# Nanobody substitutions against a Parcubacteria ASCH domain protein

The target was an ASCH domain-containing protein from the Parcubacteria group, possibly one domain of a longer chain. Its site was a lysine-rich surface spanning helices, a strand and nearby loops.

Target sequence: MKTWILRIRAENRIIFNQIKSGRKKVETRAFGFTKTGKNFRSVQKGDTLLFMCSRARLRKKVKKIKKFRTIDVFFEKVNQKLVWPHLERRTLSEIKKQYYAYPGYKERIWKHGLVAFWI

Starting nanobody: EVQLVESGGGLVQPGGSLRLSCAASDYDISLYSAGWYRQAPGKGREFVAAIDRDGDTYYADSVKGRFTISRDNSKNTVYLQMNSLRAEDTAVYYCAADTGNETGDLYWGQGTQVTVSS

Backbone model:
């Protein structure tokens, strides 16, 4: 059993709160090696995700893991409300814009895919 | 059995053009995303271009403006038009298509060699 640190920016505190309440059921990360050498590909069922938002901390066990090469397949098979229960339903184009806005995510997702954690 | 068959590779001078084709069988090439990856000797396989099921296109920064991906659904085929070719574009080019599974797998072609040399 391992513990993995997932940082949430202070401006995204509402996402942290959705995890805390149990309304957010699915967390996603792009595959690939990070700058710090972390590889979310190695996360296993039963591992702990430690969410950190400013000074707040929250532990969730990984219940299930699914892997997707593309955003298209992910949101065909996974309801977006499980990921963002606090947002109105968005088009796939809007979701892709969000994911690809992070530096390097477009190429990382196309190269390595996306992992989804049920929490 | 799903098969992806690439064609159109070859030897070309710098500044030249090639058009790669990827014909799919037992798989609807428009169902999910399809695209092109390449692998140069001694390097890992890298993303080149993709077209998603909505028809939106995506390119690695290194090929943007020079390469164009397209799909012809009536022929179940994906194309890569490569213009302004450079020596660093030399690689085996692989067609790939999203399996739609929940393990992140792609179907892969066998690859076609592109060599850019004077």
């Amino acid at each position: 059993m391992k513990t993995w640190i997932l940082r949430i920016r202070a401006e995204n505190r509402i996402i942290f709160n959705q995890i805390k309440s149990g309304r957010k059921k699915v967390e996603t990360r792009a595959f690939g090696f990070t700058k710090t050498g972390k590889n979310f590909r190695s996360v296993q069922k039963g591992d702990t995700l430690l969410f950190m938002c400013s000074r707040a901390r929250l532990r969730k066990k990984v219940k299930k893991i699914k892997k997707f090469r593309t955003i298209d397949v992910f949101f065909e098979k996974v309801n977006q409300k499980l990921v963002w229960p606090h947002l109105e339903r968005r088009t796939l184009s809007e979701i892709k814009k969000q994911y690809y806005a992070y530096p390097g995510y477009k190429e990382r997702i196309w190269k390595h895919g996306l992992v989804a954690f049920w929490i | 059995e799903v098969q992806l068959v690439e064609s159109g590779g070859g030897l070309v001078q710098p500044g030249g053009s090639l058009r790669l084709s990827c014909a799919a069988s037992d798989y609807d090439i428009s169902l999910y995303s399809a695209g092109w990856y390449r692998q140069a000797p001694g390097k890992g396989r890298e993303f080149v271009a993709a077209i998603d099921r909505d028809g939106d296109t995506y390119y690695a920064d290194s090929v943007k403006g020079r390469f164009t991906i397209s799909r012809d659904n009536s022929k179940n085929t994906v194309y890569l038009q490569m213009n302004s070719l450079r020596a660093e574009d030399t690689a085996v080019y692989y067609c790939a298509a999203d399996t739609g599974n929940e393990t992140g797998d792609l179907y892969w072609g066998q690859g076609t060699q592109v060599t850019v040399s004077s």

At the start, the nanobody's CDR2 and adjacent framework gathered around target W110 and K96. CDR1 met the helical target residues D72, V73 and E76, while CDR3 ran along target K66 to T70. Both chains were numbered sequentially, without an antibody scheme. All structures and outcomes came from computation, and nothing was measured.

## 1. G100S

Replacing CDR3 G100 with serine gave a large predicted loss. The glycine had only grazed target V73 and K77, and the mutant could not be placed reliably. Such light contacts did not explain the loss, though the loop may have needed glycine's small size or backbone freedom.

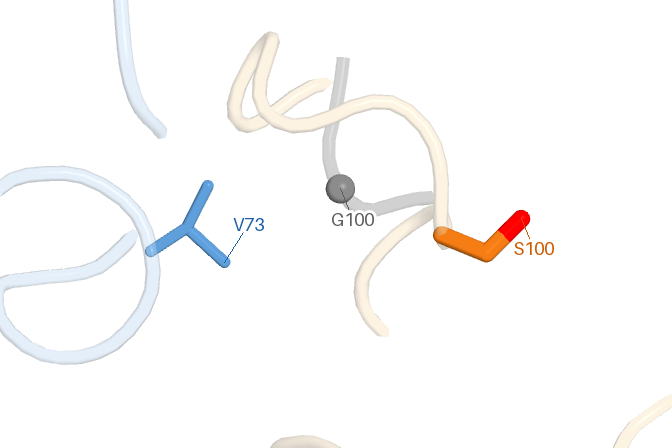
G100S laid onto the earlier pose near target V73, with the old side chain gray, the new one orange and target residues blue. In every panel, a dashed line is a polar contact in that particular model; only those that persist from model to model count as bonds in the text.

## 2. Y58D

Y58D in CDR2 brought a large predicted loss against the starting design. The tyrosine had rested against target Y100 and W110, and no dependable pose emerged with aspartate. A short, charged side chain was probably a poor partner for this aromatic patch.

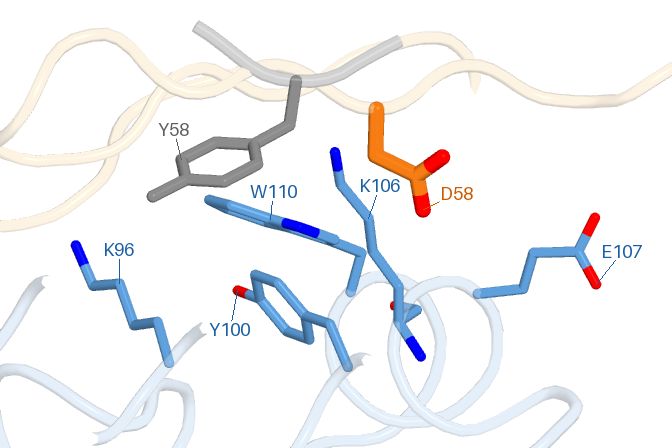
Y58D with target K96, Y100, K106, E107 and W110.

## 3. Y32W

The CDR1 substitution Y32W caused a large predicted loss, so the starting sequence remained the working design. Tyrosine had packed against target V73 and E76 and hydrogen-bonded to the latter. The mutant's placement was uncertain, but tryptophan's greater bulk and lack of a hydroxyl could each have spoiled that fit.

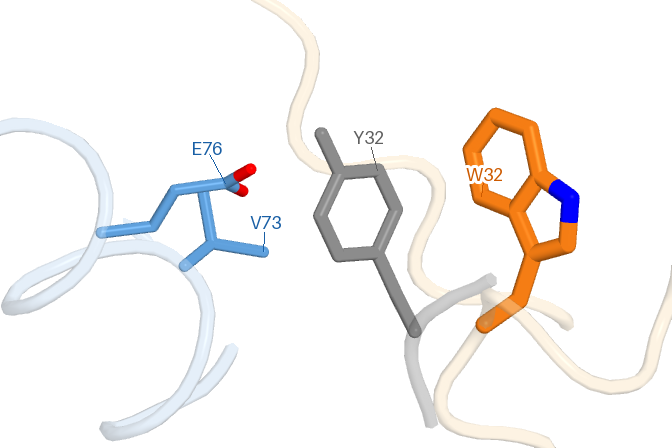
Y32W laid onto the earlier pose beside target V73 and E76.

## 4. N101G and G104I

Together, N101G and G104I in CDR3 produced a predicted gain, and this mutant became the working design. Position 101 made only glancing contact before and after. I104 gave up glycine's backbone hydrogen bond with target K67, kept the one to R69 and added hydrophobic packing against target F31.

Binder T103 gained a backbone bond with target R69, while binder E102 lost its own with target K67, and binder Y32 let go of target E76. This mutant alone could not show which substitution mattered.

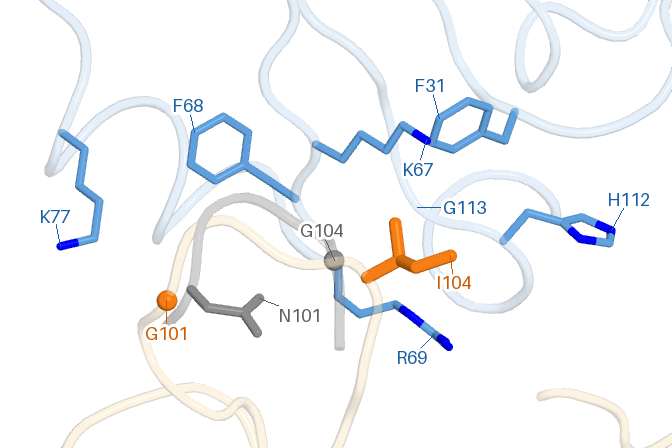
N101G and G104I with target F31, K67, F68, R69 and K77.

## 5. I104G

Returning binder I104 to glycine, with G101 retained, led to a large predicted loss. The packing against target F31 disappeared, as did the backbone bond between binder T103 and target R69. Restored bonds to target K67 and E76 did not compensate. This reversal isolated the isoleucine's value, suggesting that its branched side chain anchored the loop on F31, and I104 stayed.

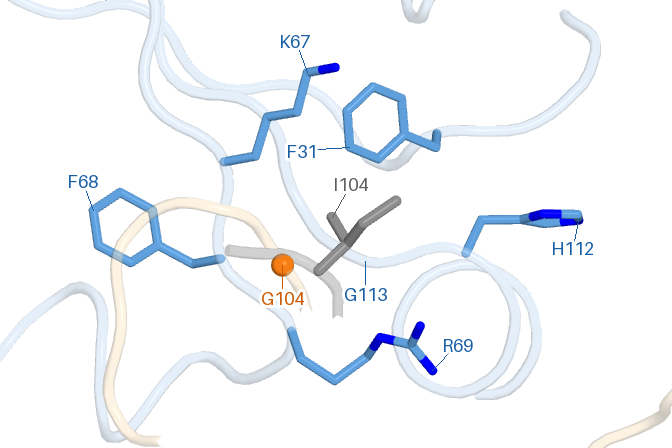
I104G with target F31, K67, F68, R69, H112 and G113.

## 6. E102D

Shortening CDR3 E102 to aspartate resulted in a predicted loss. Glutamate had lain against target K66, F68 and K77, forming a salt bridge with K66. Aspartate preserved the bridge but packed only against F68. Since the charge was unchanged, the missing methylene and its reach were the likely cause.

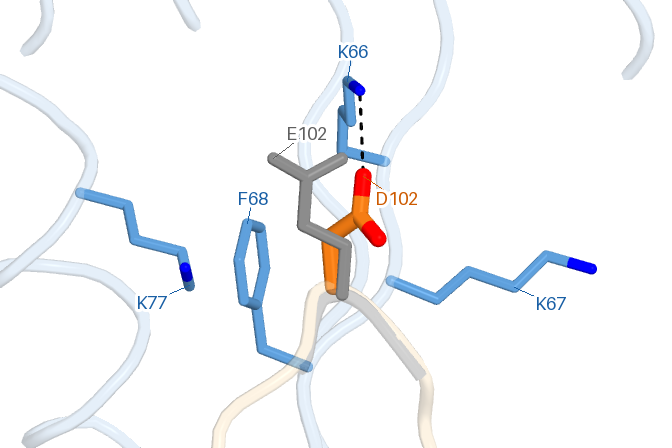
E102D beside target K66, K67, F68 and K77.

## 7. D56A

D56A in CDR2 left the prediction essentially unchanged and was not carried forward. Neither residue held a lasting contact with the target, which fitted a position contributing little to this design's interface.

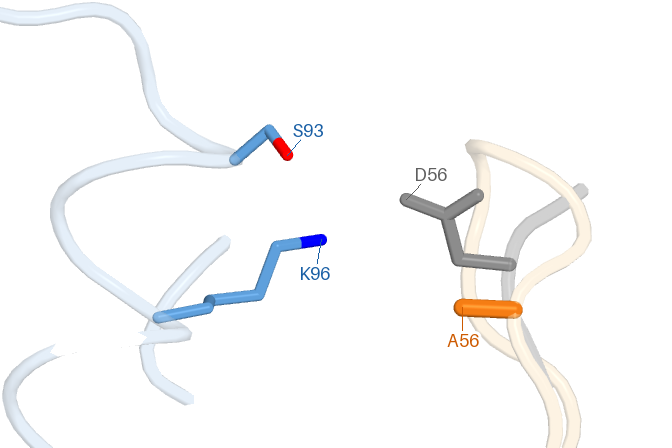
D56A with target S93 and K96.

## 8. Y58F

Removing a CDR2 hydroxyl through Y58F yielded a predicted gain, and F58 joined the working design. In the preceding design, tyrosine had hydrogen-bonded to target K96 and packed against Y100, K106 and W110. Phenylalanine lay against target K106, E107 and W110.

Its neighbors adjusted too. Binder Y37 left target W110 to hydrogen-bond with R69, binder F47 met target K111, and binder D52 replaced S33 against target W110. Without a hydroxyl to satisfy, the ring may have been free to settle better on the tryptophan and the hydrocarbon stems of the charged residues.

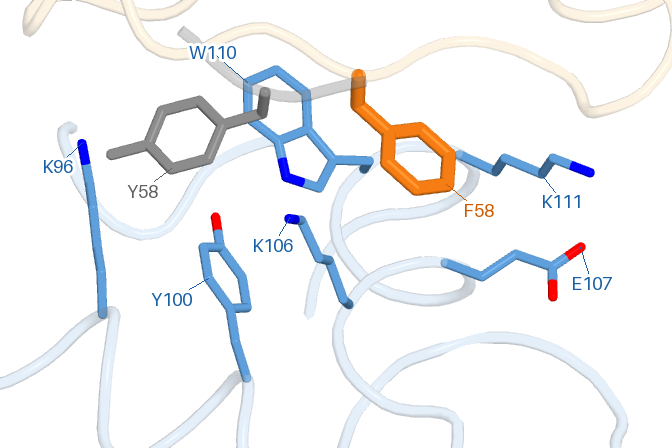
Y58F among target K96, Y100, K106, E107, W110 and K111.

## 9. E102D

With F58 in place, binder E102D again showed a predicted loss. This time aspartate retained packing against target K66 and F68 as well as the K66 salt bridge. Contact with target K77 was missing in both aspartate mutants, strengthening the inference that length mattered.

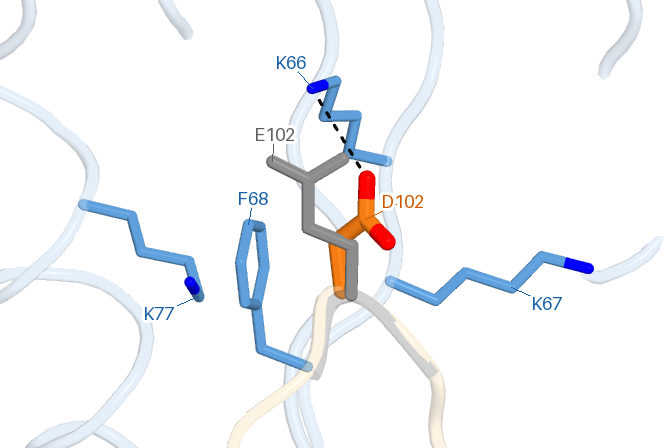
E102D with target K66, K67, F68 and K77.

## 10. L31R

The CDR1 mutant L31R delivered a predicted gain and became the working design. Leucine had found no stable partner, whereas arginine formed a salt bridge with target E76. The long, positive side chain seemed to put an idle position to use, outweighing the loss of binder I104's backbone hydrogen bond to target R69.

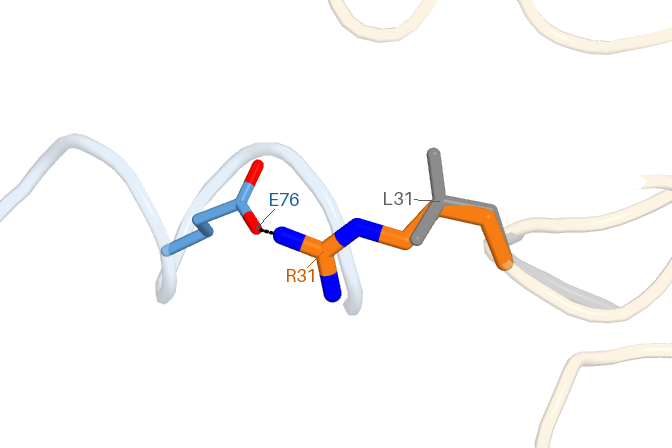
L31R beside target E76.

## 11. D98V and L106T

Combining D98V and L106T in CDR3 ended in a large predicted loss. Both original residues had leaned on target R69, and D98 had also hydrogen-bonded to target T70. The mutant had no trustworthy pose. Valine's side chain could not make that bond and threonine offered less nonpolar surface than leucine, so either or both could have been responsible.

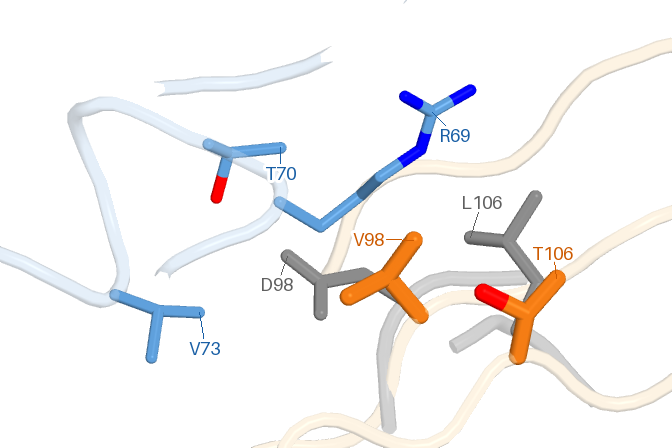
D98V and L106T laid onto the earlier pose near target R69, T70 and V73.

## 12. D52E

Lengthening CDR2 D52 to glutamate gave a predicted loss. Both acids formed a salt bridge with target K96, touched W110 and sat near the like charge of target D72. Glutamate added a hydrogen bond to target Y100, and other contacts appeared elsewhere, although binder F58 parted from target K111. The contacts did not clearly account for the result.

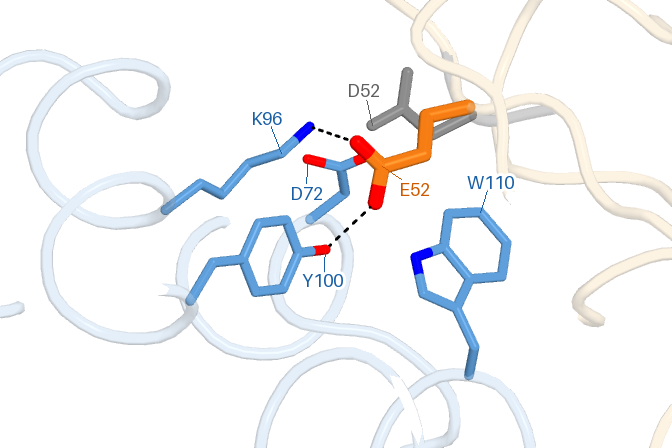
D52E with target D72, K96, Y100 and W110.

## 13. I51M

I51M in CDR2 was predicted to be neutral, and the working design kept isoleucine. Both side chains merely brushed target W110, so exchanging one hydrophobic residue for another apparently altered little.

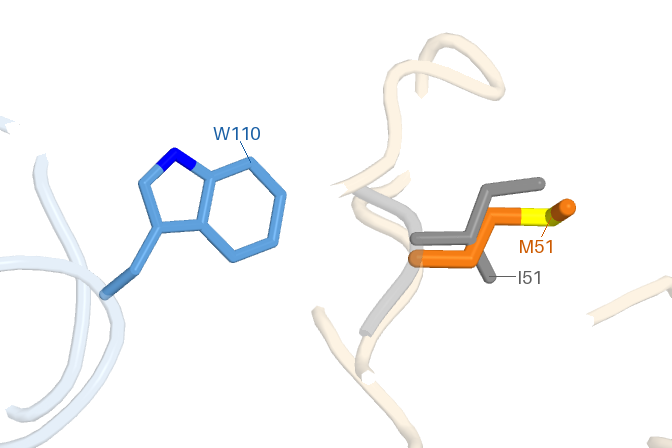
I51M near target W110.

## 14. E102F

Phenylalanine in place of binder E102 produced a predicted loss. The ring maintained packing against target K66, F68 and K77 but could not form the K66 salt bridge. Read alongside the aspartate mutants, this suggested that the position needed both reach and negative charge.

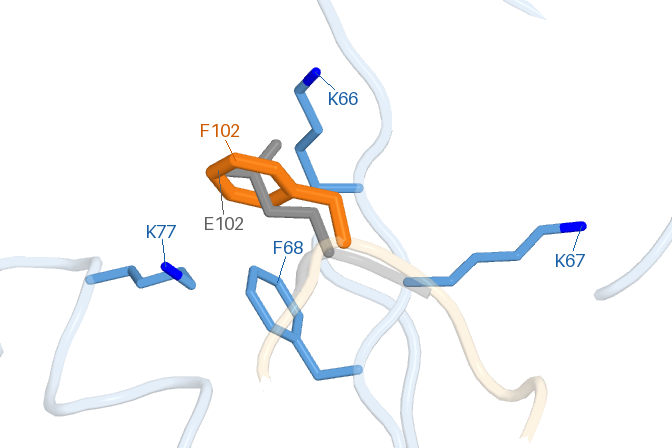
E102F against target K66, K67, F68 and K77.

## 15. G100N

The CDR3 substitution G100N incurred a large predicted loss. Where glycine had skimmed target V73 and K77, asparagine made a backbone hydrogen bond to K77, but binder Y32 lost its hold on target V73 and E76. As serine had also fared badly, a side chain here may have crowded the interface or reshaped the loop.

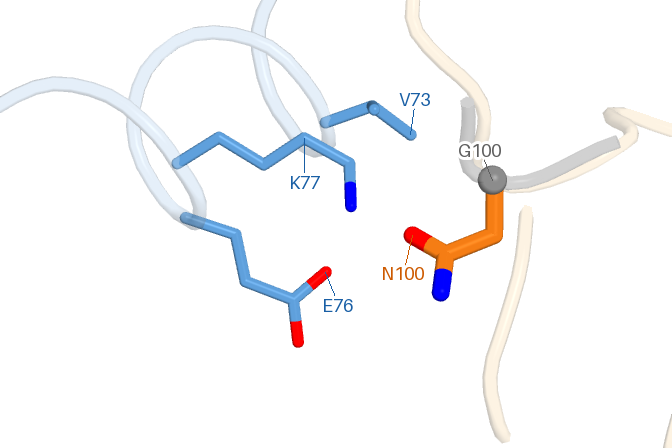
G100N near target V73, E76 and K77.

## 16. F58L

Binder F58L made no appreciable difference to the prediction, and F58 was retained. Leucine still packed against target E107 and W110 but no longer against K106 and K111. New salt bridges, from binder R53 to target D72 and binder D56 to target K106, may have compensated. Nonpolar character appeared to matter more here than an aromatic ring.

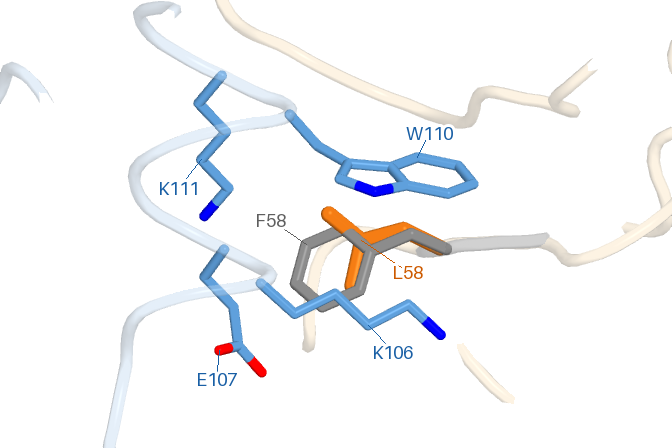
F58L with target K106, E107, W110 and K111.

## 17. D52Y and T103Y

Introducing D52Y in CDR2 and T103Y in CDR3 caused a large predicted loss. D52 had paired with target K96 and touched W110, while T103 had bonded backbone to backbone with target K67 and R69. No reliable complex was obtained. The missing charge or the bulk of either ring might have been at fault, but the effects could not be separated.

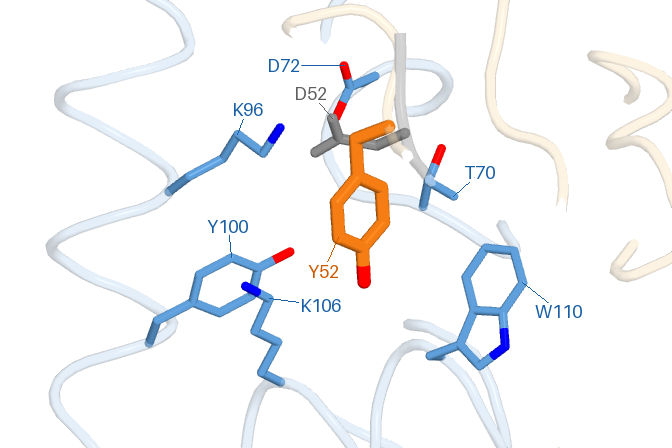
D52Y with target T70, D72, K96, Y100, K106 and W110.

## 18. I51L and D52I

The adjacent CDR2 substitutions I51L and D52I brought a large predicted loss. Position 51 lost its faint contact with target W110, and I52 only skimmed target D72, K96 and W110, with no salt bridge. Binder Y37 also lost its hydrogen bond to target R69. Removing the charge pair with K96 was a plausible cause, although neither substitution was tested alone.

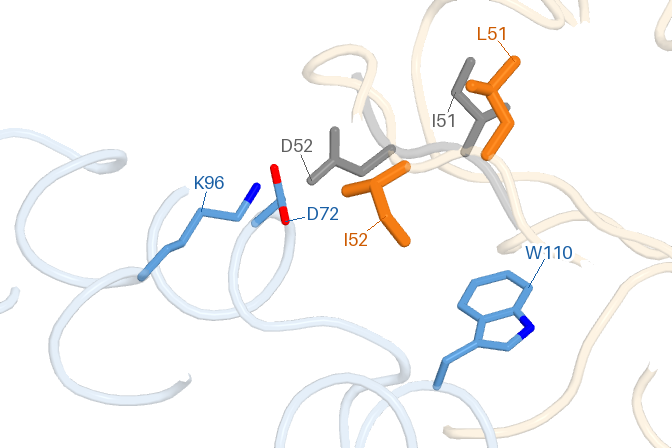
I51L and D52I with target D72, K96 and W110.

## The final design and what the target favored

The best design was mutant 10, which carried L31R, Y58F, N101G and G104I. It represented a large predicted gain over the start, and its interface was modelled with confidence.

Final nanobody: EVQLVESGGGLVQPGGSLRLSCAASDYDISRYSAGWYRQAPGKGREFVAAIDRDGDTFYADSVKGRFTISRDNSKNTVYLQMNSLRAEDTAVYYCAADTGGETIDLYWGQGTQVTVSS

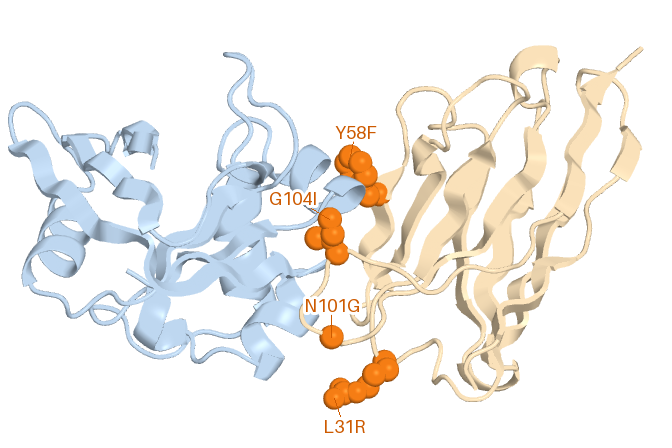
The whole final complex, with the target pale blue, the binder pale orange and the side chains that differ from the start as orange spheres.

The predictions favored nonpolar side chains at two places: isoleucine at binder position 104 against target F31, and phenylalanine or leucine at 58 against target W110. Around these, they favored complementary charges of suitable length, with binder R31 facing target E76, binder D52 facing target K96, and binder E102 pairing with target K66 while reaching K77.

The modelled interface also rested on binder Y32 against target V73 and E76, and on binder D98, T103 and L106 along target K67 to T70, although those three CDR3 residues were changed only in double mutants. Binder positions 51 and 56 each tolerated the one substitution tried there alone.

The predictions argued against replacing binder G100, enlarging Y32 to tryptophan, placing aspartate at 58, stripping the side chain from 104, or altering the length or charge of the acids at 52 and 102.